An aspartate in a proline-rich loop marks the site studied here, on an MFS transporter from Actinomycetes (the sequence may represent a single domain). The binder was an antibody Fv. All structures were computed, and each change in binding reflects how a structure prediction model rated that variant's interface, not a measurement.

Target: MHWPAPVMVLDPSASTGPVLVTVEYRVPADHADAFTDAMEAVGRSRLRTGALRWDLFRDGSQPDTYLEVFAVAPWEEHERQHSGRLTGYDRSAEEKARSLLDPGHPFKVSHYLPARRNSG

Starting Fv: VH: QVQLQQSGAELAKPGASVNLSCKASGYTFTDHAIHWVKQRPGQGLEWIGYIYPKDGSTSYNQQFKDKATLTADKSSSTAYMQLSRLTYEDSSVYYCARSGVPSDDDDEAHLVWGTGTTVTVSS VL: DVLMTQIPLSLPVSLGDQASISCRSSQNLVDSNGKNYLEWYLQKPGQSPKLLIYKASNRASGVPDRFSGSGSGTDFTLKISRVEAEDLGVYYCFQTFHYPRTFGSGTKLEIK

In silico complex, binder last:
Amino acid sequence: MHWPAPVMVLDPSASTGPVLVTVEYRVPADHADAFTDAMEAVGRSRLRTGALRWDLFRDGSQPDTYLEVFAVAPWEEHERQHSGRLTGYDRSAEEKARSLLDPGHPFKVSHYLPARRNSG
Amino acid sequence: QVQLQQSGAELAKPGASVNLSCKASGYTFTDHAIHWVKQRPGQGLEWIGYIYPKDGSTSYNQQFKDKATLTADKSSSTAYMQLSRLTYEDSSVYYCARSGVPSDDDDEAHLVWGTGTTVTVSS
Amino acid sequence: DVLMTQIPLSLPVSLGDQASISCRSSQNLVDSNGKNYLEWYLQKPGQSPKLLIYKASNRASGVPDRFSGSGSGTDFTLKISRVEAEDLGVYYCFQTFHYPRTFGSGTKLEIK
């Protein structure tokens, strides 16, 4: 299943600065290597489709917890919300990664807008 | 109501394999992981692993990775565990258990347990 | 693997007594939001385990209020304010923060 549409209170199209997207994943220990490999394909897909940067981290204080972080331009986030049709390759990469998560711990997506109003 | 009906007692010889079943009812089978737990007579509980029927994904306790194989049949709402290369140490009661519904408020699998299947390995 | 140590292993009581069971984890079970991934189960003789407490302190539906859970991080306690005959059996703590998930060694609550 592709990444669900974000729930936004603020209008991201009203900002010209980047939107930071974080995704928190809980991954069983026996999936750790496979998850990291699958997320490399997810990261390449995000960069290919407009992300300005992409990183994956492990939480230093919580076991088996990963944080994906990437930045998108505001219009790119807006288009991503309206596009239900990532390429078959992109959807396959996300589906592979999601099959490696603990199904009892839903992943959590957050969007962060620039703290200051746009400079224009 | 959620029910997990497990197959009947198994008697097997060392070196053989057995296939245990866990038939689920009272909920949407594909929405919840099924966990398996081993209990030796008079001893504690050991978590074996889970299967998520929606996509067939599995996770195993490393201790059981070469012992147990978890599968699920969506059409019959039944999860299976095959135990291979049986030894006397595998004689136990085996439980299946459904995880709870994931949510932000109740965000983790509270196990609802099946009826248990006794496996006896004897020569 | 995370070791879950329960004390005592056997707890003889008279009906009506208060009972207290300790569970200690070899590793931390609380997340950055303060949630503790610790559950308590009761297995009555001849039955499957049944959930009593989740997230260290929340009673599951249908569990009498004489059961209470407390603790955080590595040290957890289950208390029964007034033991009844139906409370007899083996109590297990269970952690779901680390993989593999692990159970405590069990505490048998029995009549003196």

Binder residues carry the prefix H: (heavy chain) or L: (light chain), and target residues have none. Numbering is sequential along each chain. Each variant was made from and compared with the template, the best design up to that point.

## Variant 1: L:Y99H

L:Y99, in CDR-L3, packed against P28, D64 and D102 and hydrogen-bonded to D102. With histidine here, predicted affinity was higher, and the mutation was kept.

The smaller ring lay against P28 and A29, and the binding pose shifted. H:A33 met P103, H:Y52 moved from P103 to S99, and H:D55 formed a salt bridge with K96, while H:P102 left P106. The gain may have come from this reseating more than from the histidine's own contacts.

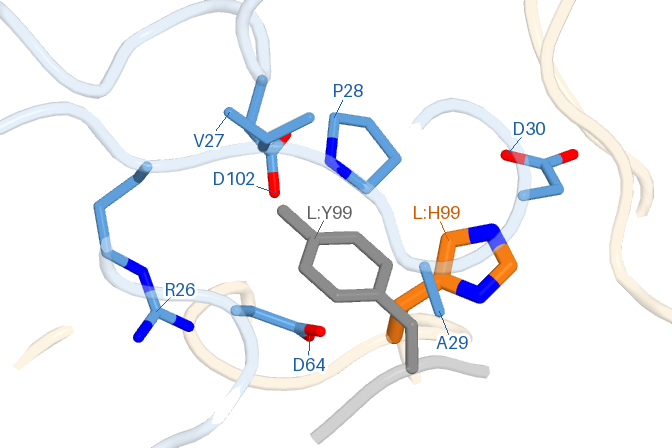
L:Y99H near P28, A29, D64 and D102, with the old side chain in gray, the new one in orange and target residues in blue. The close-ups each come from a single predicted structure, whose polar contacts are dashed; some don't hold up in repeat predictions, and the text doesn't count them.

## Variant 2: H:Y50W

In CDR-H2, H:Y50 rested on P28 and P103 and hydrogen-bonded to the backbone of L101. The tryptophan variant was predicted to bind more weakly and was dropped.

The indole touched H31 and P103 but gave up P28 and the bond to L101. Tyrosine probably suited the spot by pairing a ring for the prolines with a well-placed hydroxyl.

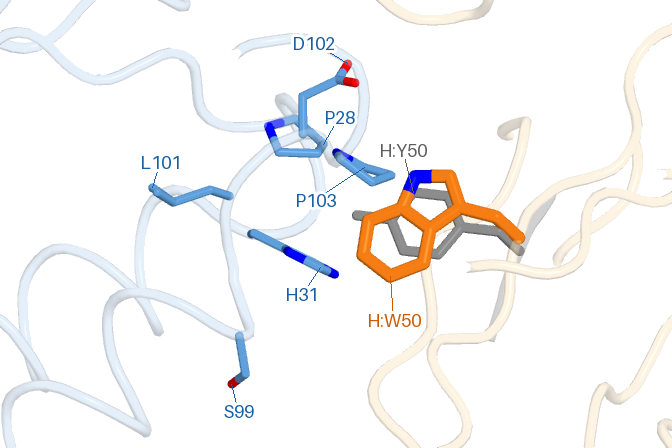
H:Y50W with P28, H31, L101 and P103.

## Variant 3: H:P102F

H:P102, in CDR-H3, lay against R98 on the target helix. Phenylalanine was predicted to bind more tightly, and this variant became the template.

The ring packed on both R98 and M1. Nearby, H:G100 and H:V101 formed backbone-to-backbone hydrogen bonds with G104, and H:D104 reached P106. Besides adding surface, replacing the rigid proline may have let CDR-H3 settle along the target loop.

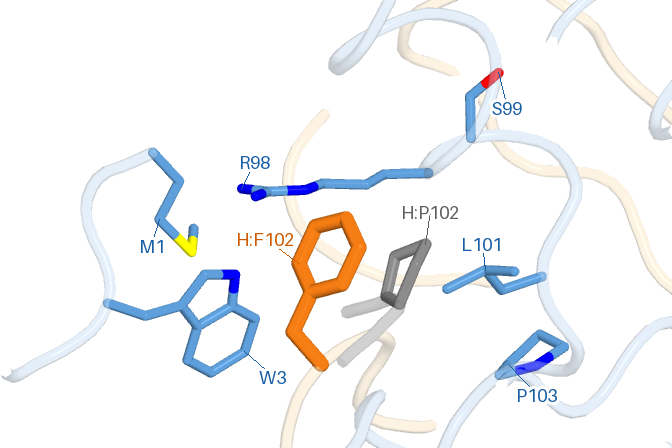
H:P102F with M1, W3 and R98.

## Variant 4: L:N33E

L:N33 of CDR-L1 touched K108. Glutamate left predicted affinity about the same, so the template stood.

The new side chain also packed on K108 but formed no salt bridge. An opposite charge nearby was apparently not enough to help.

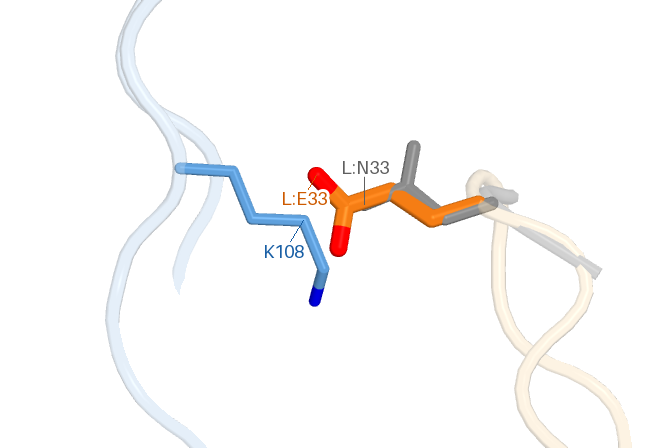
L:N33E beside K108.

## Variant 5: H:Y50W

This mutation was tried again on the template carrying H:P102F, where H:Y50 still contacted P28, P103 and the L101 backbone. It ranked lower and was discarded.

Tryptophan once more lay on H31 and P103 without bonding to L101, suggesting that the preference for tyrosine did not depend on the change in CDR-H3.

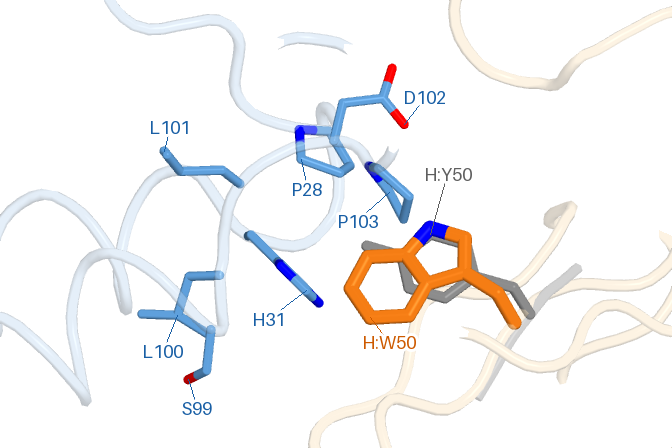
H:Y50W in the H:P102F background, with P28, H31, L101 and P103.

## Variant 6: L:F97K

L:F97, in CDR-L3, packed against R26, Q62 and H105, and its backbone hydrogen-bonded to R26. Predicted affinity was far lower with lysine, which was not kept.

The backbone bond survived and lysine added a bond to Q62, but the ring's packing vanished and L:H99 left P28. A flexible, positive side chain was probably a poor substitute for a flat ring beside an arginine.

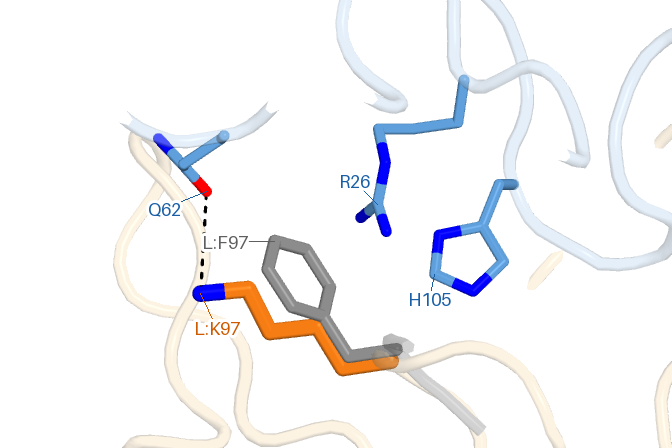
L:F97K with R26, Q62 and H105.

## Variant 7: H:Y50L

Leucine replaced H:Y50, the ring that spanned P28 and P103 and bonded to the L101 backbone. The variant ranked far lower and was set aside.

The model could not place the Fv with confidence, so no new contacts could be assigned. Leucine lacks both the ring and the hydroxyl. Together with the tryptophan results, this suggested that hydrophobic bulk alone was insufficient.

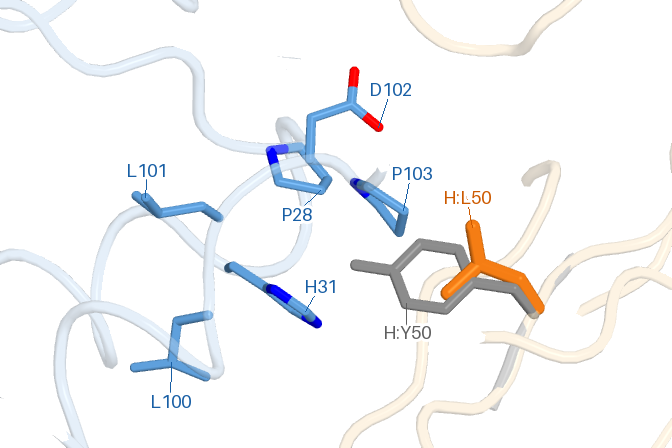
H:Y50L laid onto the template's pose, with P28, L101 and P103.

## Variant 8: H:G100Y + H:F102W + L:R101N

H:G100 bonded to G104 through the backbone, and H:F102 packed on M1 and R98. L:R101, in CDR-L3, made a salt bridge with D102 and a hydrogen bond to the P103 backbone. The combination was predicted to bind far worse, and none of it was retained.

H:Y100 only grazed P103 and G104, H:W102 lay on R98, L101 and F107, and L:N101 had no consistent partner. Both the D102 salt bridge and the CDR-H3 backbone bonds to G104 were gone. Either loss could have mattered, and the mutations' effects could not be separated.

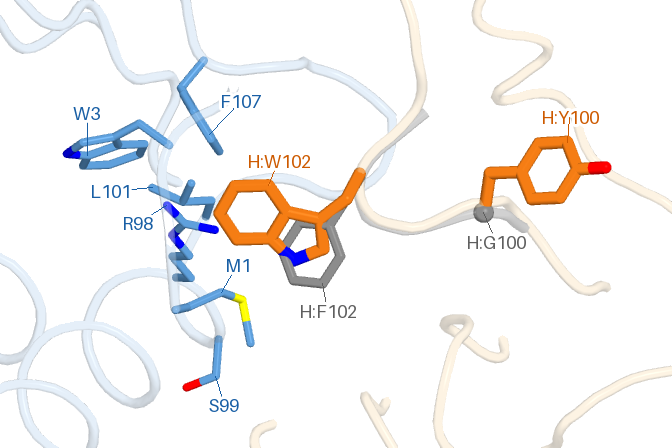
H:F102W and H:G100Y with M1, R98, L101 and F107.

## Variant 9: H:D55S + L:S32E + L:F97Y

H:D55 in CDR-H2 paired with K96 and bonded to S99, L:S32 in CDR-L1 bonded to E24, and L:F97 contacted R26, Q62 and H105. Together the mutations made predicted affinity far lower, leaving the template unchanged.

H:S55 merely brushed S99, L:E32 sat close to the like-charged E24, and L:Y97 kept only the contacts with R26. CDR-H3 also lost contacts with G104 and P106. Charge repulsion was a plausible contributor, though it was not tested alone.

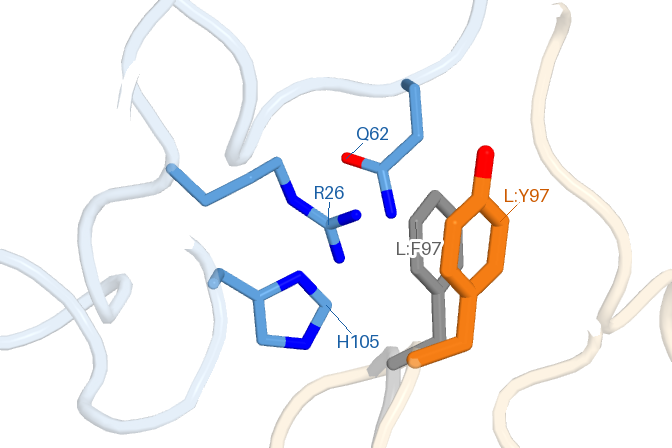
L:F97Y with R26, Q62 and H105.

## Variant 10: L:R101M

Here L:R101, partner of D102 and the P103 backbone, was the only residue changed. Methionine ranked far lower and was not carried forward.

No reliable placement of the Fv emerged. Methionine is long and flexible like arginine but has no charge or side-chain hydrogen-bond donor, which pointed to the guanidinium group as an anchor.

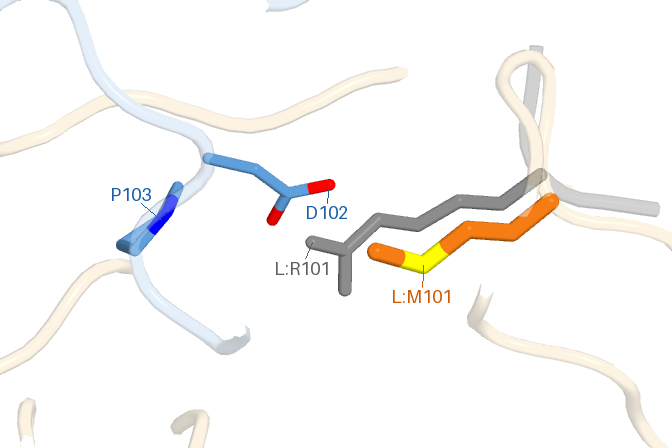
L:R101M with D102 and P103.

## Variant 11: L:T96H

L:T96 of CDR-L3 bonded to H105 through its backbone. The histidine variant was predicted to bind much more weakly and was dropped.

Histidine kept that bond and added a side-chain bond to H105. However, L:F97 left H105, L:S32 lost E24, and H:V101 lost G104. The larger residue may have displaced its neighbours at a cost that outweighed the new bond.

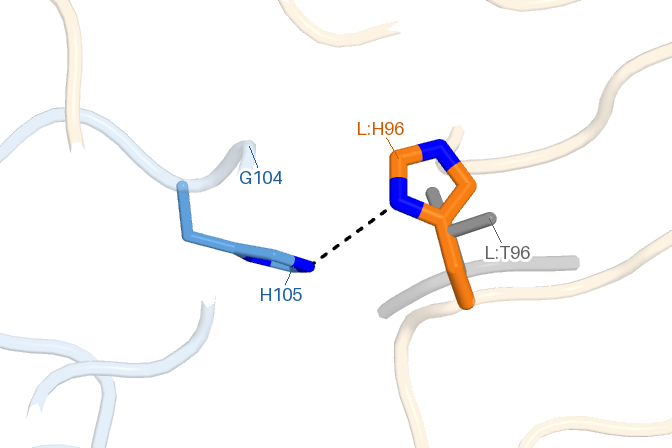
L:T96H with G104 and H105.

## Variant 12: H:S57K + L:V30F + L:Y37H

H:S57 in CDR-H2 bonded to the S99 backbone. In CDR-L1, L:V30 lightly touched Q62 and L:Y37 packed on H105. This set was predicted to bind far worse, and the template stayed.

H:K57 lay against L100, L:F30 found no steady contact, and L:H37 remained on H105. Elsewhere in CDR-H2, contacts with S99, K96 and H31 were lost. Lysine may have disturbed that loop, but no single mutation could be blamed.

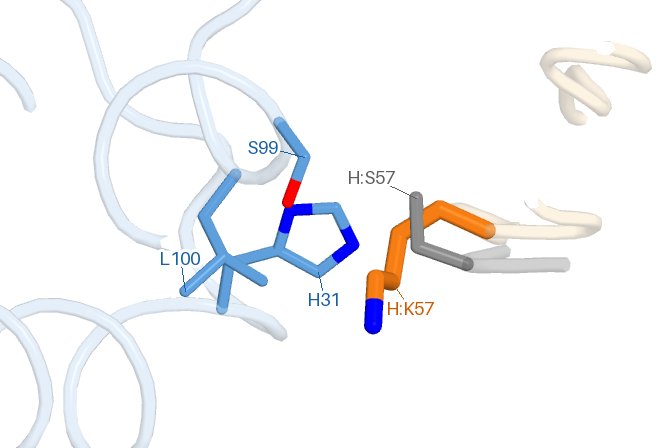
H:S57K with H31, S99 and L100.

## Variant 13: H:S57V + H:G100A + L:S32N

All three original residues made hydrogen bonds: H:S57 to the S99 backbone, H:G100 to the G104 backbone, and L:S32 to E24. Predicted affinity was higher, and all three mutations entered the template.

H:V57 packed on L100, H:A100 preserved the bond to G104, and L:N32 bonded to both E24 and D59. The L:V30 backbone also reached Q62, although the salt bridge from H:D55 to K96 was lost. Valine beside a leucine and a neutral amide beside two acids were both sensible matches, but their contributions were not isolated.

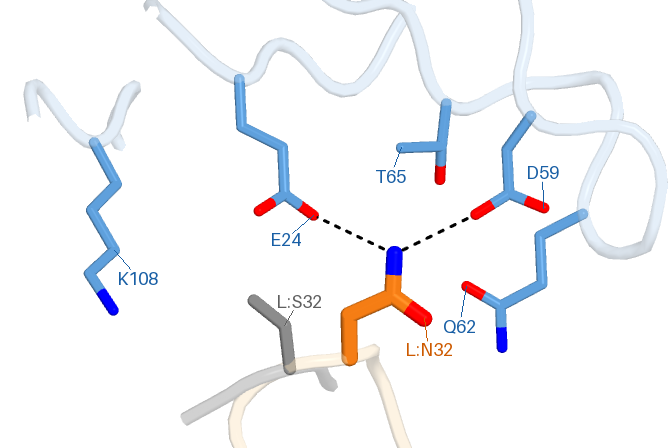
L:S32N with E24, D59 and Q62.

## Variant 14: H:S59I

H:S59, in CDR-H2, hydrogen-bonded to D30. Isoleucine ranked lower, so serine was retained.

The branched side chain packed on P28, D30 and H31 but could not replace the bond. H:Y50 lost P28 and L101, and the backbone of framework residue H:Y60 lost D30. The added bulk probably crowded out these neighbouring contacts.

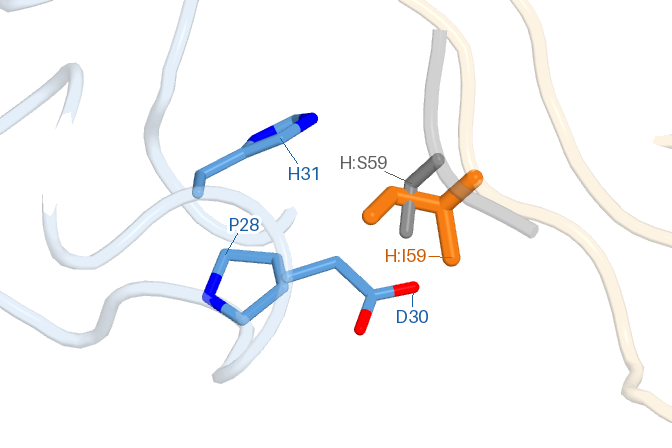
H:S59I with P28, D30 and H31.

## Variant 15: L:R101F

L:R101 still held D102 and the P103 backbone in the current template. With phenylalanine the Fv was predicted to bind more weakly, and arginine stayed.

The ring packed on D102, and L:H99 picked up a hydrogen bond to that aspartate, perhaps compensating in part. Contacts of H:Y50 with P28 and L101, and of H:Y60 with D30, were lost. As with methionine, an uncharged side chain seemed unable to do arginine's job.

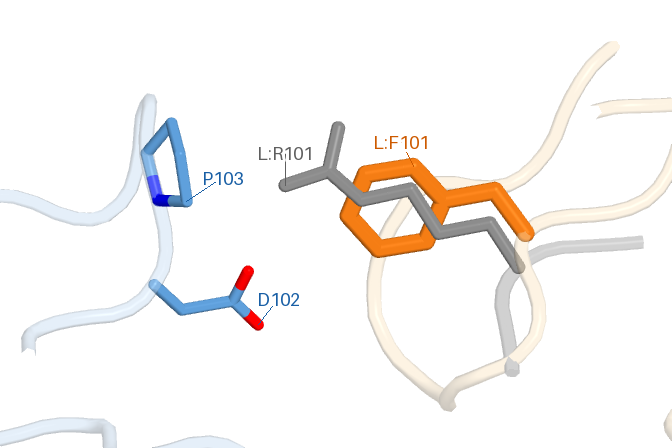
L:R101F with D102 and P103.

## Variant 16: H:V101I

H:V101 of CDR-H3 bonded backbone-to-backbone with G104. Predicted binding was essentially unchanged with isoleucine, which was not adopted.

The bond persisted, and the longer side chain touched P103. This position appeared to act mainly through its backbone, which either residue could supply.

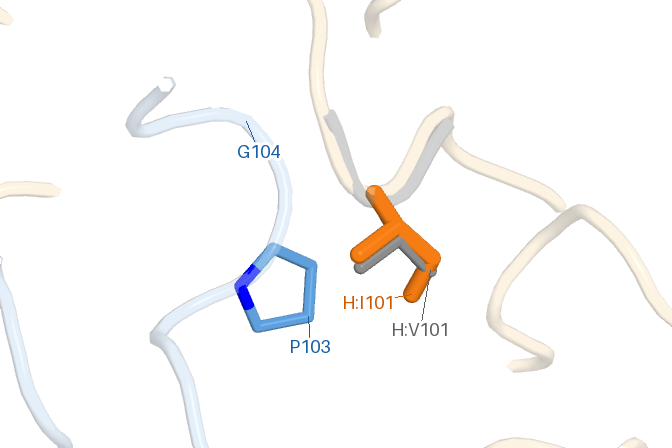
H:V101I with P103 and G104.

## Variant 17: H:S59M

Methionine was placed at H:S59, the hydrogen-bond partner of D30. Predicted affinity was lower, and the template was kept.

Like isoleucine, it packed on P28, D30 and H31 while the same H:Y50 and H:Y60 contacts disappeared. Flexibility did not rescue a larger nonpolar residue, suggesting a need for small size, a hydroxyl, or both.

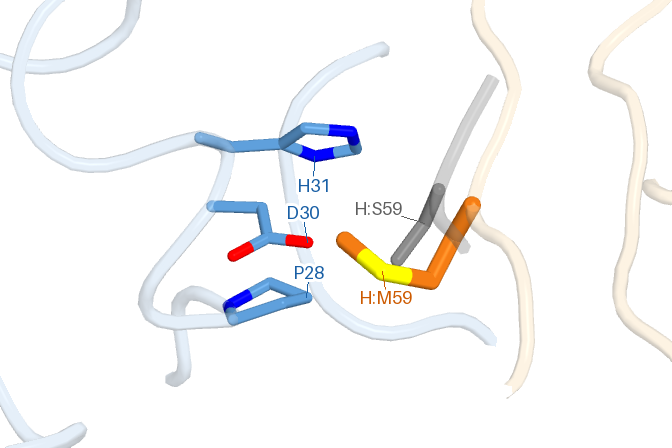
H:S59M with P28, D30 and H31.

## Final design

The best design was variant 13, carrying H:S57V + H:G100A + H:P102F + L:S32N + L:Y99H. It was predicted to bind far better than the starting Fv, with a confidently modelled interface.

Final Fv: VH: QVQLQQSGAELAKPGASVNLSCKASGYTFTDHAIHWVKQRPGQGLEWIGYIYPKDGVTSYNQQFKDKATLTADKSSSTAYMQLSRLTYEDSSVYYCARSAVFSDDDDEAHLVWGTGTTVTVSS VL: DVLMTQIPLSLPVSLGDQASISCRSSQNLVDNNGKNYLEWYLQKPGQSPKLLIYKASNRASGVPDRFSGSGSGTDFTLKISRVEAEDLGVYYCFQTFHHPRTFGSGTKLEIK

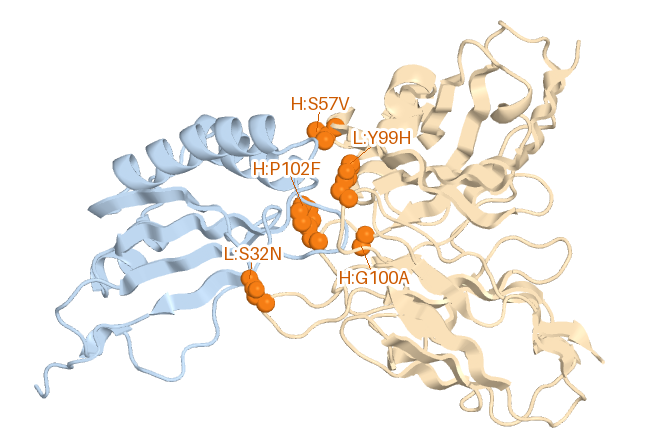
The final complex, with the target in pale blue, the binder in pale orange and side chains that differ from the start as orange spheres.

## What the predictions favor

The modelled interface centred on the target loop from L101 to P106. The predictions favored arginine at L:101 for D102 and the P103 backbone, and tyrosine at H:50 to span P28 and P103 while bonding to L101. Every replacement tried at either position ranked lower.

Around this core, they favored phenylalanine at L:97 against R26 and Q62, phenylalanine over proline at H:102 against R98, and histidine over tyrosine at L:99 near A29. Serine was preferred at H:59 for D30, and threonine over histidine at L:96 beside H105. At H:100 and H:101, the best designs kept backbone bonds to G104. Valine at H:57 facing L100, alanine at H:100, and asparagine at L:32 facing E24 and D59 were supported only as a set.

The predictions argued against removing the charge opposite D102, placing lysine beside R26, or adding bulk at H:59 or L:96. An acid next to E24 was also suspect, though seen only in combination. Extra packing or a new hydrogen bond often failed to raise predicted affinity when neighbouring contacts were lost in exchange.